# Antibody contacts on an ester cyclase: a design review

The surface this antibody Fv covers on an ester cyclase from Chloroflexota combines the face of a helix, a short stretch of strand and a long loop. Aromatic and aliphatic side chains from these elements and from the C-terminal region form a hydrophobic patch, with polar and charged residues around it. All structures and outcomes described here are model predictions, and none comes from an experiment.

Target sequence: MSTEDNKTLVRRWYEDFNQRNLTIVDELFTPDYVYHNPPTTLHGREEFKQFLSLYLTAFPDARFTVEGELAEGDLVASRSTLGGTHQGEFMGIPPTGKPVTVTGIAIDRIVDGKFVEGWLNFDALGMLQQLGVLPAPE

Starting antibody: VH: EVQLVQSGAEVKKPGASVKVSCKASGYTFTAYNMHWVRQAPGQGLEWIGGISPYFGFAVYRRKFQGRVTMTADTSTSTVYMELSSLRSEDTAVYYCARNHGYRGGGVWGQGTLVTVSS VL: DVQVTQSPSSLSASVGDRVTITCRSSQSAKDFFGFDLLSWYLHKPGKAPQLLIYEASKRASGVPDRFSGSGSGTDFTLTISSLQPEDFATYYCMQLLFALLTFGQGTKVEIK

Co-folded model of the target and the binder:
């Protein structure tokens, strides 16, 4: 597939996520998909679905805005802004009711029209500060 | 007060299915994931899987994939765990548990004994 | 899958003894925010597991201060400074990784 086709596929992923059309994970992600979200790596599409479930429980109104994309070879890099309201448990944090807006960069590897590996880095400190929850004092 | 109340003990034959319920109260049911954990006689605690009640999206430990189904009923604030094709090694006490937060304190149901015998 | 290994698998001790149990995970217990999502539970037959320690080192409400937790990342320790009669039980560490729970195999603390 062309780099332009790969960019289109990544945009569809974000659009489907924003519409809660999560069947795309079963359609376009390989069973052995690997997701890197430091310090954690998820192994397999089922673990990735677990991550999505946790995230959407916490932020049921979560929405990505794609700010830009670059593609080379089988990789697509996306800069995005995530908005949502903290209405459920997230990583052990009880709901705070606070809005969050954070930026991040994802890289997706696409082979034969399927997501095979992904990387995410995002503004975790900014999220923690906006939620009013800081790492436990030492 | 947060409470998790489970259905009563069950006795089943090999090859049957069991469905255990867990009714939640005292919190916003859809805001927290619910987990199922079991302990067989002489064995440690074993996580079976968990469910997000908001989406009904469940994930299972690999060894149970294909034999377990978890569902949630938001109208009654109740989660269910159904385990099929029962074997004698499935004899255990089954617990539901809400995940704990940073301030501590997971909440556990009282446990449901499931006995699988011929 | 994450592997969580406790050591020892069992031990015999007397009232008043200091007990140390270790827990090692194949994957860091730190979440996005840098919190170690590692808990310690006490479990007795016929009862639900009782939370002792959360976030590696914080005592749950009502837990005596003879129980303490330490460690970070992949290596964690539960210490009971002076064992009491009610402390003879099986102890589990448990790691929360997103929506996945992983228990250690347990450490049985028996009376000598």
């Amino acid at each position: 597939m062309s780099t332009e086709d790969n960019k289109t596929l990544v945009r569809r992923w974000y659009e489907d996520f924003n519409q809660r059309n999560l069947t795309i994970v079963d359609e376009l992600f390989t069973p052995d998909y690997v997701y890197h979200n430091p310090p954690t790596t998820l192994h397999g599409r089922e673990e990735f679905k677990q991550f999505l479930s946790l995230y959407l429980t916490a932020f049921p109104d979560a929405r990505f805005t794609v700010e830009g994309e670059l593609a080379e070879g089988d990789l697509v890099a996306s800069r995005s802004t995530l908005g949502g309201t903290h209405q459920g448990e997230f990583m052990g944090i009880p709901p705070t009711g606070k809005p969050v807006t954070v930026t991040g960069i994802a890289i997706d590897r696409i082979v034969d029209g399927k997501f095979v590996e992904g990387w995410l880095n995002f503004d975790a400190l900014g999220m923690l500060q906006q939620l009013g929850v800081l790492p436990a004092p030492e | 007060e947060v409470q998790l109340v489970q259905s009563g003990a069950e006795v089943k034959k090999p090859g049957a299915s069991v469905k255990v319920s867990c009714k939640a109260s005292g919190y916003t049911f859809t805001a927290y994931n619910m987990h199922w954990v079991r302990q067989a006689p002489g064995q440690g605690l074993e996580w079976i899987g968990g469910i997000s009640p908001y989406f009904g999206f469940a994930v299972y430990r690999r060894k149970f994939q294909g034999r377990v189904t978890m569902t949630a009923d938001t109208s009654t604030s109740t989660v269910y765990m159904e385990l099929s094709s029962l074997r004698s090694e499935d004899t255990a006490v089954y617990y539901c548990a809400r995940n704990h937060g940073y301030r501590g304190g997971g909440v556990w149901g009282q446990g449901t004994l499931v006995t699988v015998s011929s | 899958d994450v592997q969580v290994t406790q050591s020892p698998s069992s031990l015999s001790a007397s009232v008043g003894d200091r007990v140390t149990i270790t827990c090692r995970s194949s994957q860091s217990a730190k979440d996005f925010f840098g919190f170690d999502l590692l808990s310690w539970y006490l479990h007795k037959p016929g009862k639900a597991p009782q939370l002792l320690i959360y976030e590696a080192s914080k005592r749950a409400s009502g837990v005596p201060d003879r129980f303490s937790g330490s460690g970070s990342g992949t290596d964690f320790t539960l210490t009971i400074s002076s064992l009491q009669p009610e402390d003879f039980a099986t102890y589990y560490c448990m790691q929360l990784l997103f929506a996945l729970l992983t228990f250690g195999q347990g450490t049985k603390v028996e009376i000598k």

Residues are numbered sequentially along each chain, without an antibody numbering scheme. Antibody residues are marked heavy-chain or light-chain, and unmarked residues belong to the target. Each design is built from and compared with the current lead, the best design up to that point, which at first is the starting antibody.

## The hydrophobic patch and the loops around it

The first design combines heavy-chain tyrosine 54 to phenylalanine, light-chain phenylalanine 32 to isoleucine and light-chain leucine 100 to arginine. Predicted affinity is lower, and the current lead stays.

In the starting antibody, heavy-chain Tyr54 rests on the target's Pro60, and light-chain Leu100 has no consistent partner. Light-chain Phe32, in CDR-L1, sits in the hydrophobic patch among Asn37, Phe51, Phe90, Met91 and Phe122. The variant cannot be placed reliably on the target, so its contacts offer no way to assign the loss to one substitution.

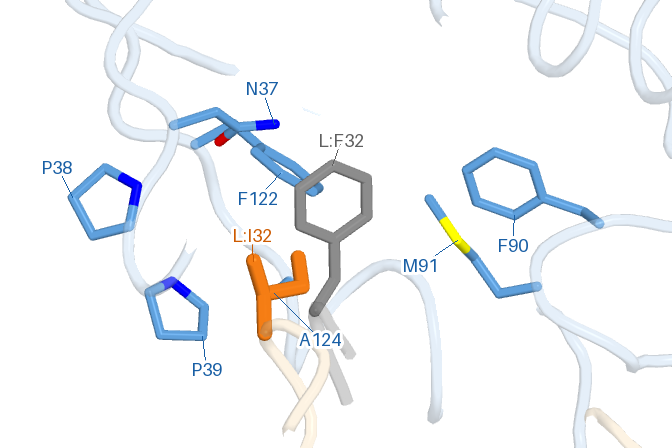
Light-chain phenylalanine 32 to isoleucine is laid onto the earlier pose, with the old side chain gray, the new one orange and target residues, including Asn37, Phe90, Met91 and Phe122, blue. Throughout, dashed lines are the polar contacts of just the one model drawn; the description keeps to bonds found in a majority of the models.

Changing heavy-chain tyrosine 32 to asparagine gives a predicted loss and is not kept. The tyrosine, in CDR-H1, lies against Glu89 and Pro95 on the target's long loop. Asparagine is shorter and has no ring to lay against a proline, so it probably gives up that packing, although there is no dependable model of the new complex to confirm this.

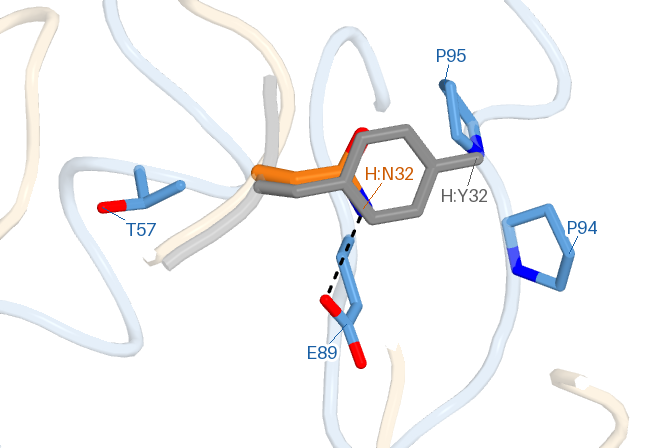
Heavy-chain tyrosine 32 to asparagine is shown with the target's Thr57, Glu89, Pro94 and Pro95.

The next design makes three substitutions: heavy-chain tyrosine 54 to histidine, light-chain phenylalanine 32 to tyrosine and light-chain phenylalanine 35 to tyrosine. The result is a predicted loss, and none is carried forward.

The original side chains meet Pro60, the hydrophobic patch and Leu134, respectively. Each replacement is more polar, and burying a hydroxyl among nonpolar residues can be costly if it finds no hydrogen-bond partner. That explanation is tentative, since the binding geometry is uncertain and the three changes come together.

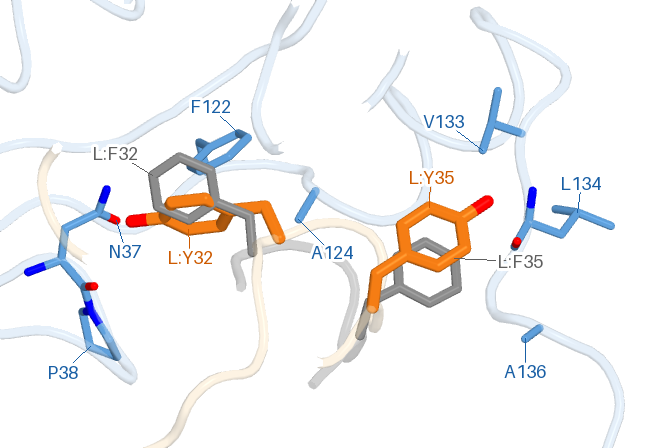
Light-chain phenylalanines 32 and 35, each changed to tyrosine, are laid onto the earlier pose near the target's Asn37, Phe122, Val133 and Leu134.

On its own, light-chain phenylalanine 32 to isoleucine brings a predicted gain and becomes the current lead. The isoleucine packs against Phe90 and Phe122, a narrower set of partners than the ring has, while heavy-chain Phe57 picks up Gln50.

A compact, branched side chain may fit this aromatic patch with less crowding than another ring. The result also suggests that the first design's loss involves its other substitutions, or the way the three combine.

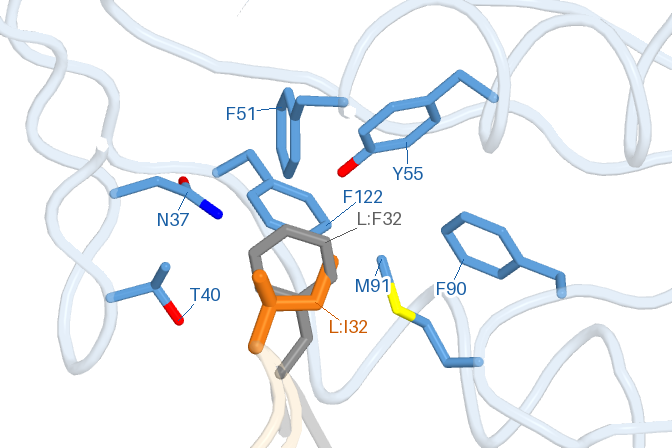
Light-chain phenylalanine 32 to isoleucine appears among the target's Asn37, Phe51, Tyr55, Phe90, Met91 and Phe122.

Heavy-chain tyrosine 54 to valine leaves predicted affinity about the same, so the current lead stands. Where the CDR-H2 tyrosine rests on Pro60, valine only grazes Leu56, Thr57 and Pro60. Heavy-chain Asn33 gains a hydrogen bond to Thr57, while heavy-chain Phe57 loses Gln50 and light-chain Ala99 loses Leu54. Either these changes balance or the ring contributes little.

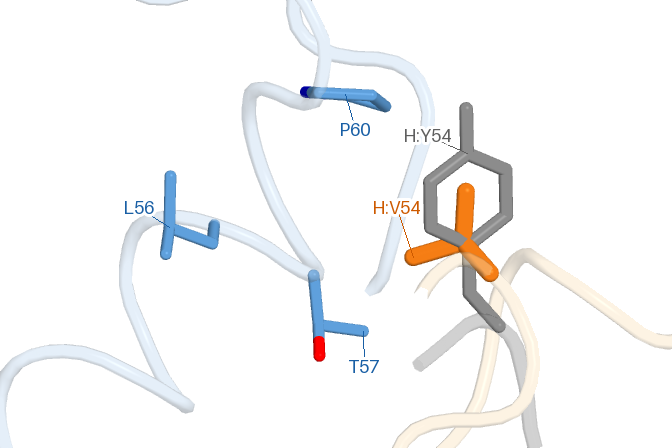
Heavy-chain tyrosine 54 to valine is drawn beside the target's Leu56, Thr57 and Pro60.

## The light chain at the Glu89 loop and the Thr40 strand

With light-chain leucine 96 to arginine, predicted affinity is higher, and the substitution is carried forward. The leucine, in CDR-L3, makes no lasting contact with the target, whereas arginine reaches Glu89 and forms a salt bridge.

Some packing is lost: light-chain Phe98 leaves Leu54 and Met91, and light-chain Ala99 leaves Leu54. Pairing a long, positive side chain with the loop's acidic residue appears to outweigh that cost.

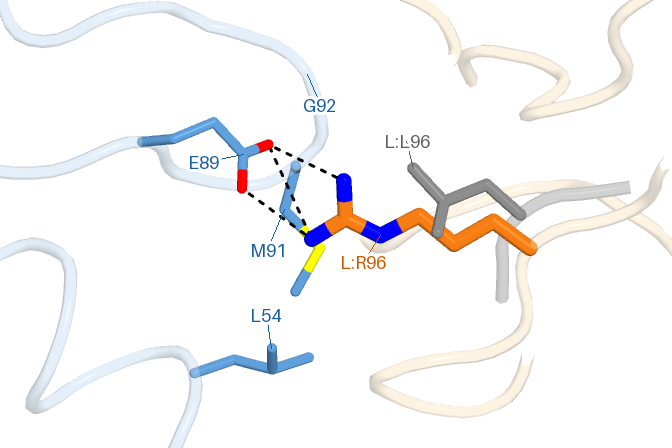
Light-chain leucine 96 to arginine is shown with the target's Leu54, Glu89, Met91 and Gly92.

Light-chain aspartate 31 to glycine is a predicted gain and joins the current lead. The aspartate lies against Met91, while glycine only brushes Pro39, Thr40 and Met91. Elsewhere, heavy-chain Asn33 gains hydrogen bonds to Ser53 and Thr57, and heavy-chain Phe55 meets Arg20. Light-chain Ile32 loses a contact with Phe51, and light-chain Phe35 loses one with Leu128.

Glycine has no side chain to offer, so the benefit may come from removing a carboxylate beside a nonpolar methionine. Extra backbone freedom could also help CDR-L1 settle against the strand.

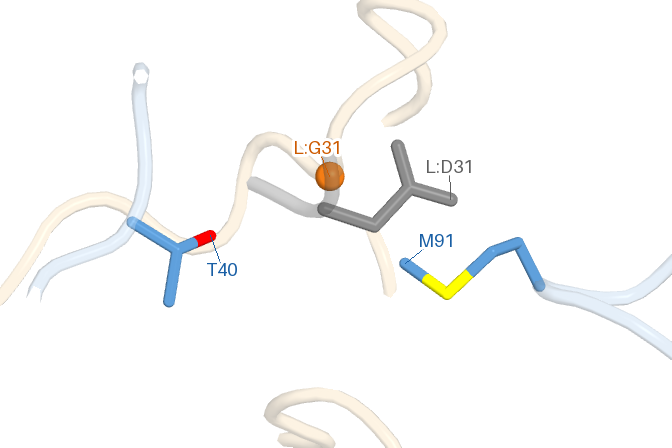
Light-chain aspartate 31 to glycine appears next to the target's Thr40 and Met91.

A predicted loss follows from light-chain glutamine 27 to asparagine, and the glutamine stays. Its amide hydrogen bonds to the backbone of Thr41. Asparagine has the same group on a chain one carbon shorter and holds no steady contact, which points to a problem of reach.

Heavy-chain Asn33 also loses its hydrogen bonds to Ser53 and Thr57, and heavy-chain Phe55 loses Pro60. New packing by heavy-chain Phe57 on Gln50, and by light-chain Phe35 on Leu128 and Val133, apparently does not compensate.

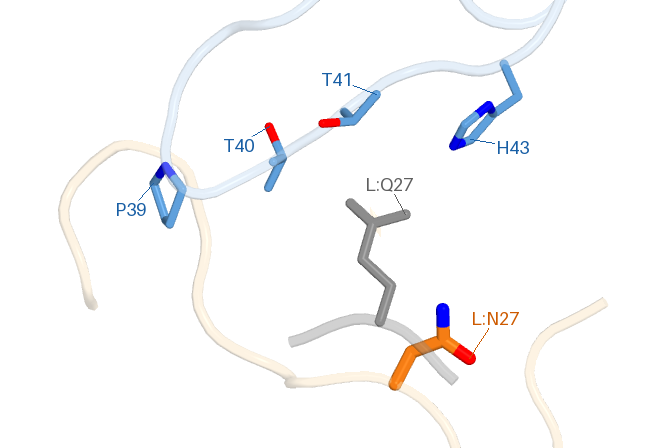
Light-chain glutamine 27 to asparagine is drawn with the target's Pro39, Thr40, Thr41 and His43.

## The helix face around Gln50

Heavy-chain phenylalanine 57 to tryptophan lowers predicted affinity and is set aside. In the current lead, this CDR-H2 phenylalanine touches Leu22, Lys49, Leu52, Ser53 and Leu56. Tryptophan keeps Leu22, Lys49 and Ser53 but loses the two helix leucines.

Nearby, heavy-chain Asn33, Phe55 and Val59 lose their contacts with Ser53, Arg20 and Lys49, respectively, though light-chain Ala99 regains Leu54. The larger ring probably sits less closely on the helix and disturbs its neighbors.

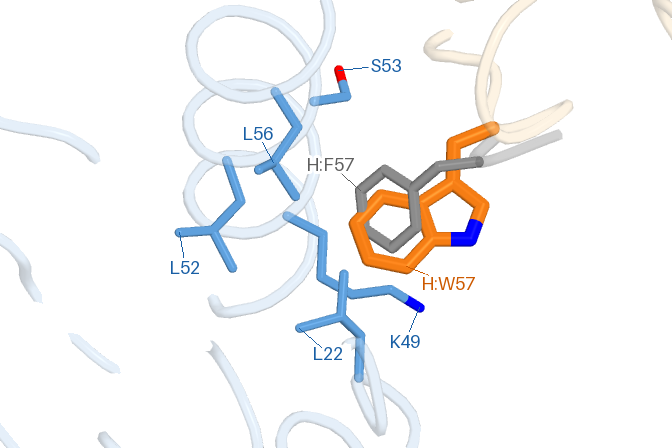
Heavy-chain phenylalanine 57 to tryptophan is shown against the target's Leu22, Lys49, Leu52, Ser53 and Leu56.

One design changes three light-chain residues in CDR-L3: leucine 97 to arginine, alanine 99 to leucine and leucine 100 to arginine. Together they give a predicted gain, and all three enter the current lead.

Light-chain Leu97 packs against Thr40 and Leu42, whereas its arginine replacement hydrogen bonds to the Thr41 backbone and forms a salt bridge with Glu47. Light-chain Leu99 keeps the alanine's packing on Gln50 and adds a hydrogen bond to it through its own backbone. Light-chain Arg100 only skims Gln50, giving up the leucine's packing on Glu47 and Gln50 and its backbone hydrogen bond to Gln50.

Other contacts shift too. Light-chain Gly31 bonds to Thr40 through its backbone, light-chain Ile32 reaches Asn37 and heavy-chain Phe57 meets Gln50. Heavy-chain Asn33 loses Ser53 and Thr57, and heavy-chain Phe55 loses Arg20. The new salt bridge is a plausible contributor, but no substitution is isolated here.

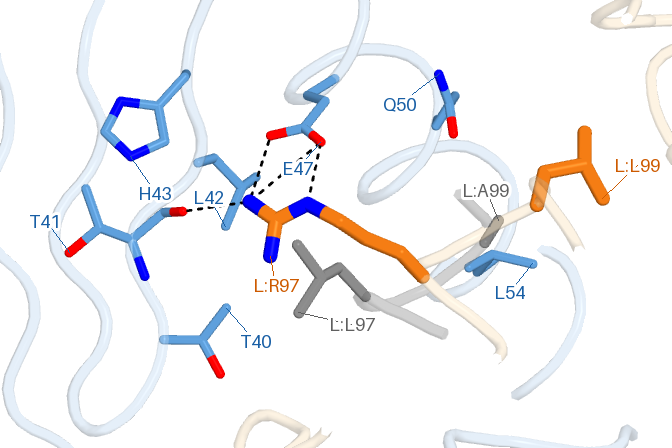
Light-chain leucine 97 to arginine and alanine 99 to leucine appear with the target's Thr40, Thr41, Leu42, Glu47 and Gln50.

Predicted affinity falls with light-chain leucine 99 to tryptophan, so the leucine is retained. Leucine contacts only Gln50, while tryptophan packs against Gln50 and Leu54 and hydrogen bonds to Ser53 and the Gln50 backbone.

Meanwhile, light-chain Lys30 and Gly31 lose their backbone hydrogen bonds to Thr40, and light-chain Ile32 loses Asn37. The bulky ring may win its local contacts at the price of shifting CDR-L1 off the strand.

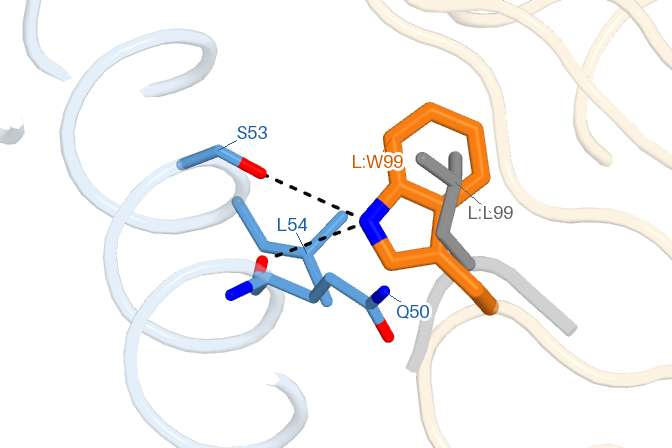
Light-chain leucine 99 to tryptophan is drawn beside the target's Gln50, Ser53 and Leu54.

## Heavy-chain tyrosines on the target's loops

Heavy-chain tyrosine 32 to phenylalanine produces a large predicted loss and is dropped. The tyrosine's packing on Glu89 and Pro95 gives way to a glancing contact with Gly92. Heavy-chain Tyr54 also loses Pro60, and light-chain Leu37 loses Met91.

Since asparagine also fares worse here, the site seems to need both the ring and its polar tip. No hydrogen bond from the hydroxyl to the target is identified, so the contacts do not fully explain the size of the loss.

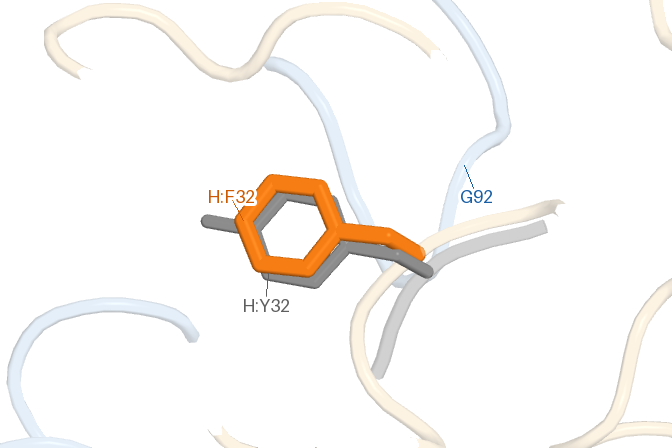
Heavy-chain tyrosine 32 to phenylalanine is shown near the target's Gly92, with the old antibody laid onto the new pose.

For heavy-chain tyrosine 54 to glycine, the prediction is essentially unchanged, and the current lead stays. The Pro60 contact disappears, heavy-chain Ser52 moves its hydrogen bond from Thr57 to Ser53, and heavy-chain Tyr102 gains Ile93. Taken with the valine design, this suggests that the ring on Pro60 is dispensable.

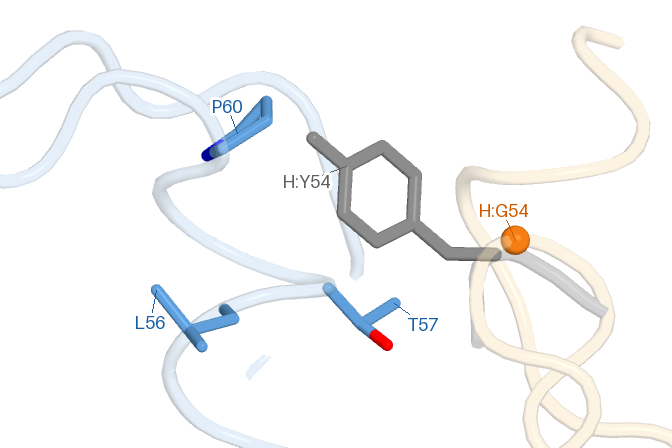
Heavy-chain tyrosine 54 to glycine appears with the target's Leu56, Thr57 and Pro60.

Heavy-chain tyrosine 102 to phenylalanine makes no appreciable difference to predicted affinity and is not adopted. Both rings lie against Gly92 from CDR-H3, with no contact changes elsewhere. This hydroxyl seems to add little, unlike that of heavy-chain Tyr32 on the same target loop.

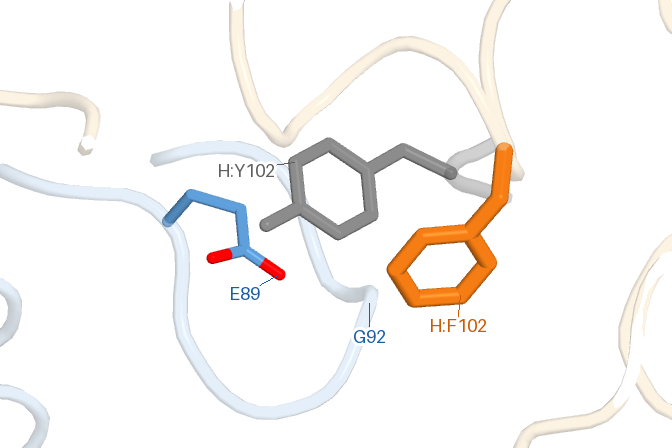
Heavy-chain tyrosine 102 to phenylalanine is drawn next to the target's Glu89 and Gly92.

## Polar contacts along the helix and strand

Predicted affinity holds roughly level with light-chain arginine 100 to serine, and the current lead keeps the arginine. Serine replaces a marginal contact on Gln50 with a hydrogen bond. Heavy-chain Tyr102 gains a backbone-to-backbone bond with Gly92, while light-chain Phe35 loses Val133 and light-chain Phe98 loses Gln50. A positive charge at this position appears unnecessary.

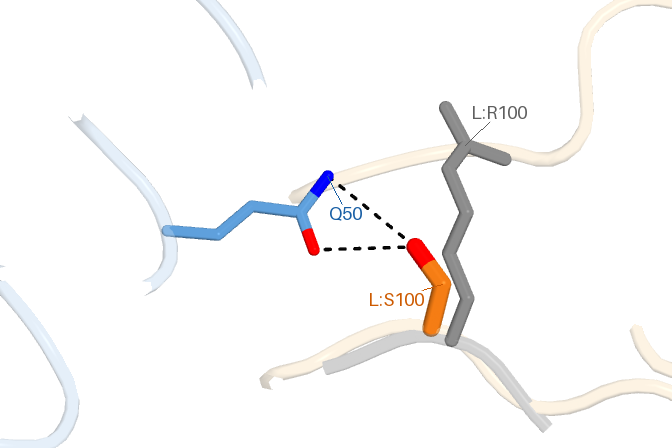
Light-chain arginine 100 to serine is shown with the target's Gln50.

Combining heavy-chain phenylalanine 57 to asparagine, light-chain lysine 30 to arginine and light-chain arginine 97 to glutamate gives a large predicted loss. The current lead is unchanged.

Heavy-chain Asn57 hydrogen bonds to Ser53 in place of the ring's packing on Lys49, Gln50 and Ser53. Light-chain Arg30 rests on Pro39 and lacks the lysine's backbone bond to Thr40. Light-chain Glu97 loses both Thr41 and Glu47 and scarcely reaches Gln50. Light-chain Gly31, Ile32 and Phe98 lose Thr40, Asn37 and Glu47, respectively, while heavy-chain Tyr54 gains Thr57 and light-chain Leu99 gains Leu54.

Charge repulsion near Glu47 and the loss of aromatic packing are both likely costs, but their shares cannot be separated.

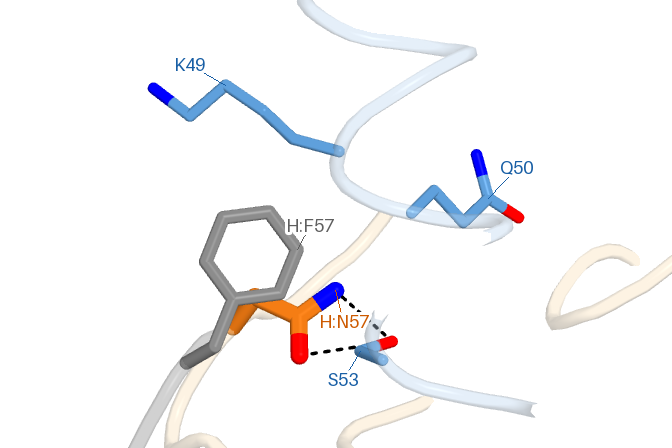
Heavy-chain phenylalanine 57 to asparagine appears beside the target's Lys49, Gln50 and Ser53.

## The whole interface

The best design overall keeps the starting heavy chain and carries light-chain Gly31, Ile32, Arg96, Arg97, Leu99 and Arg100. Its predicted affinity is far higher than the starting antibody's, and its interface is modelled with confidence.

Best design: VH: EVQLVQSGAEVKKPGASVKVSCKASGYTFTAYNMHWVRQAPGQGLEWIGGISPYFGFAVYRRKFQGRVTMTADTSTSTVYMELSSLRSEDTAVYYCARNHGYRGGGVWGQGTLVTVSS VL: DVQVTQSPSSLSASVGDRVTITCRSSQSAKGIFGFDLLSWYLHKPGKAPQLLIYEASKRASGVPDRFSGSGSGTDFTLTISSLQPEDFATYYCMQRRFLRLTFGQGTKVEIK

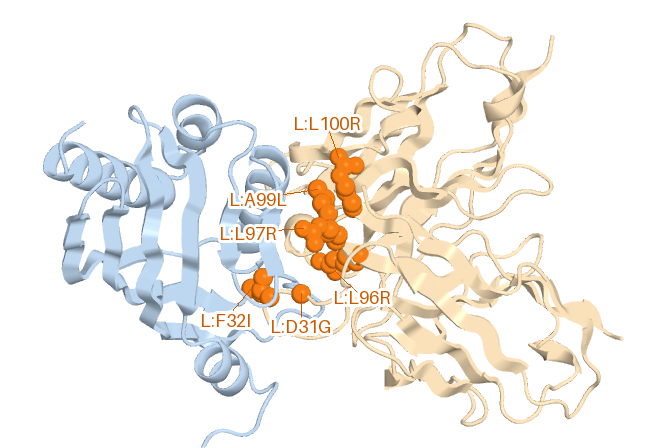
The whole complex is shown with the target pale blue, the antibody pale orange and the side chains that differ from the start as orange spheres.

The predictions favor a nonpolar center flanked by positive charges. Light-chain Ile32, Phe33 and Phe98 together cover the patch around Phe51, Phe90, Met91 and Phe122, although the two phenylalanines are untested. Isoleucine is preferred to phenylalanine at light-chain position 32, and glycine to aspartate at light-chain position 31. Light-chain Arg96 pairs with Glu89 and light-chain Arg97 with Glu47, with only the former supported by a single substitution.

Around that center, the models favor tyrosine at heavy-chain position 32, phenylalanine at heavy-chain position 57 and the reach of glutamine at light-chain position 27, along with CDR-L1 backbone bonds to Thr40. Heavy-chain positions 54 and 102 and light-chain position 100 tolerate the single substitutions tried. The predictions argue against tryptophan at heavy-chain position 57 or light-chain position 99, against removing the ring or hydroxyl of heavy-chain Tyr32 and, less certainly, against an acidic side chain facing Glu47.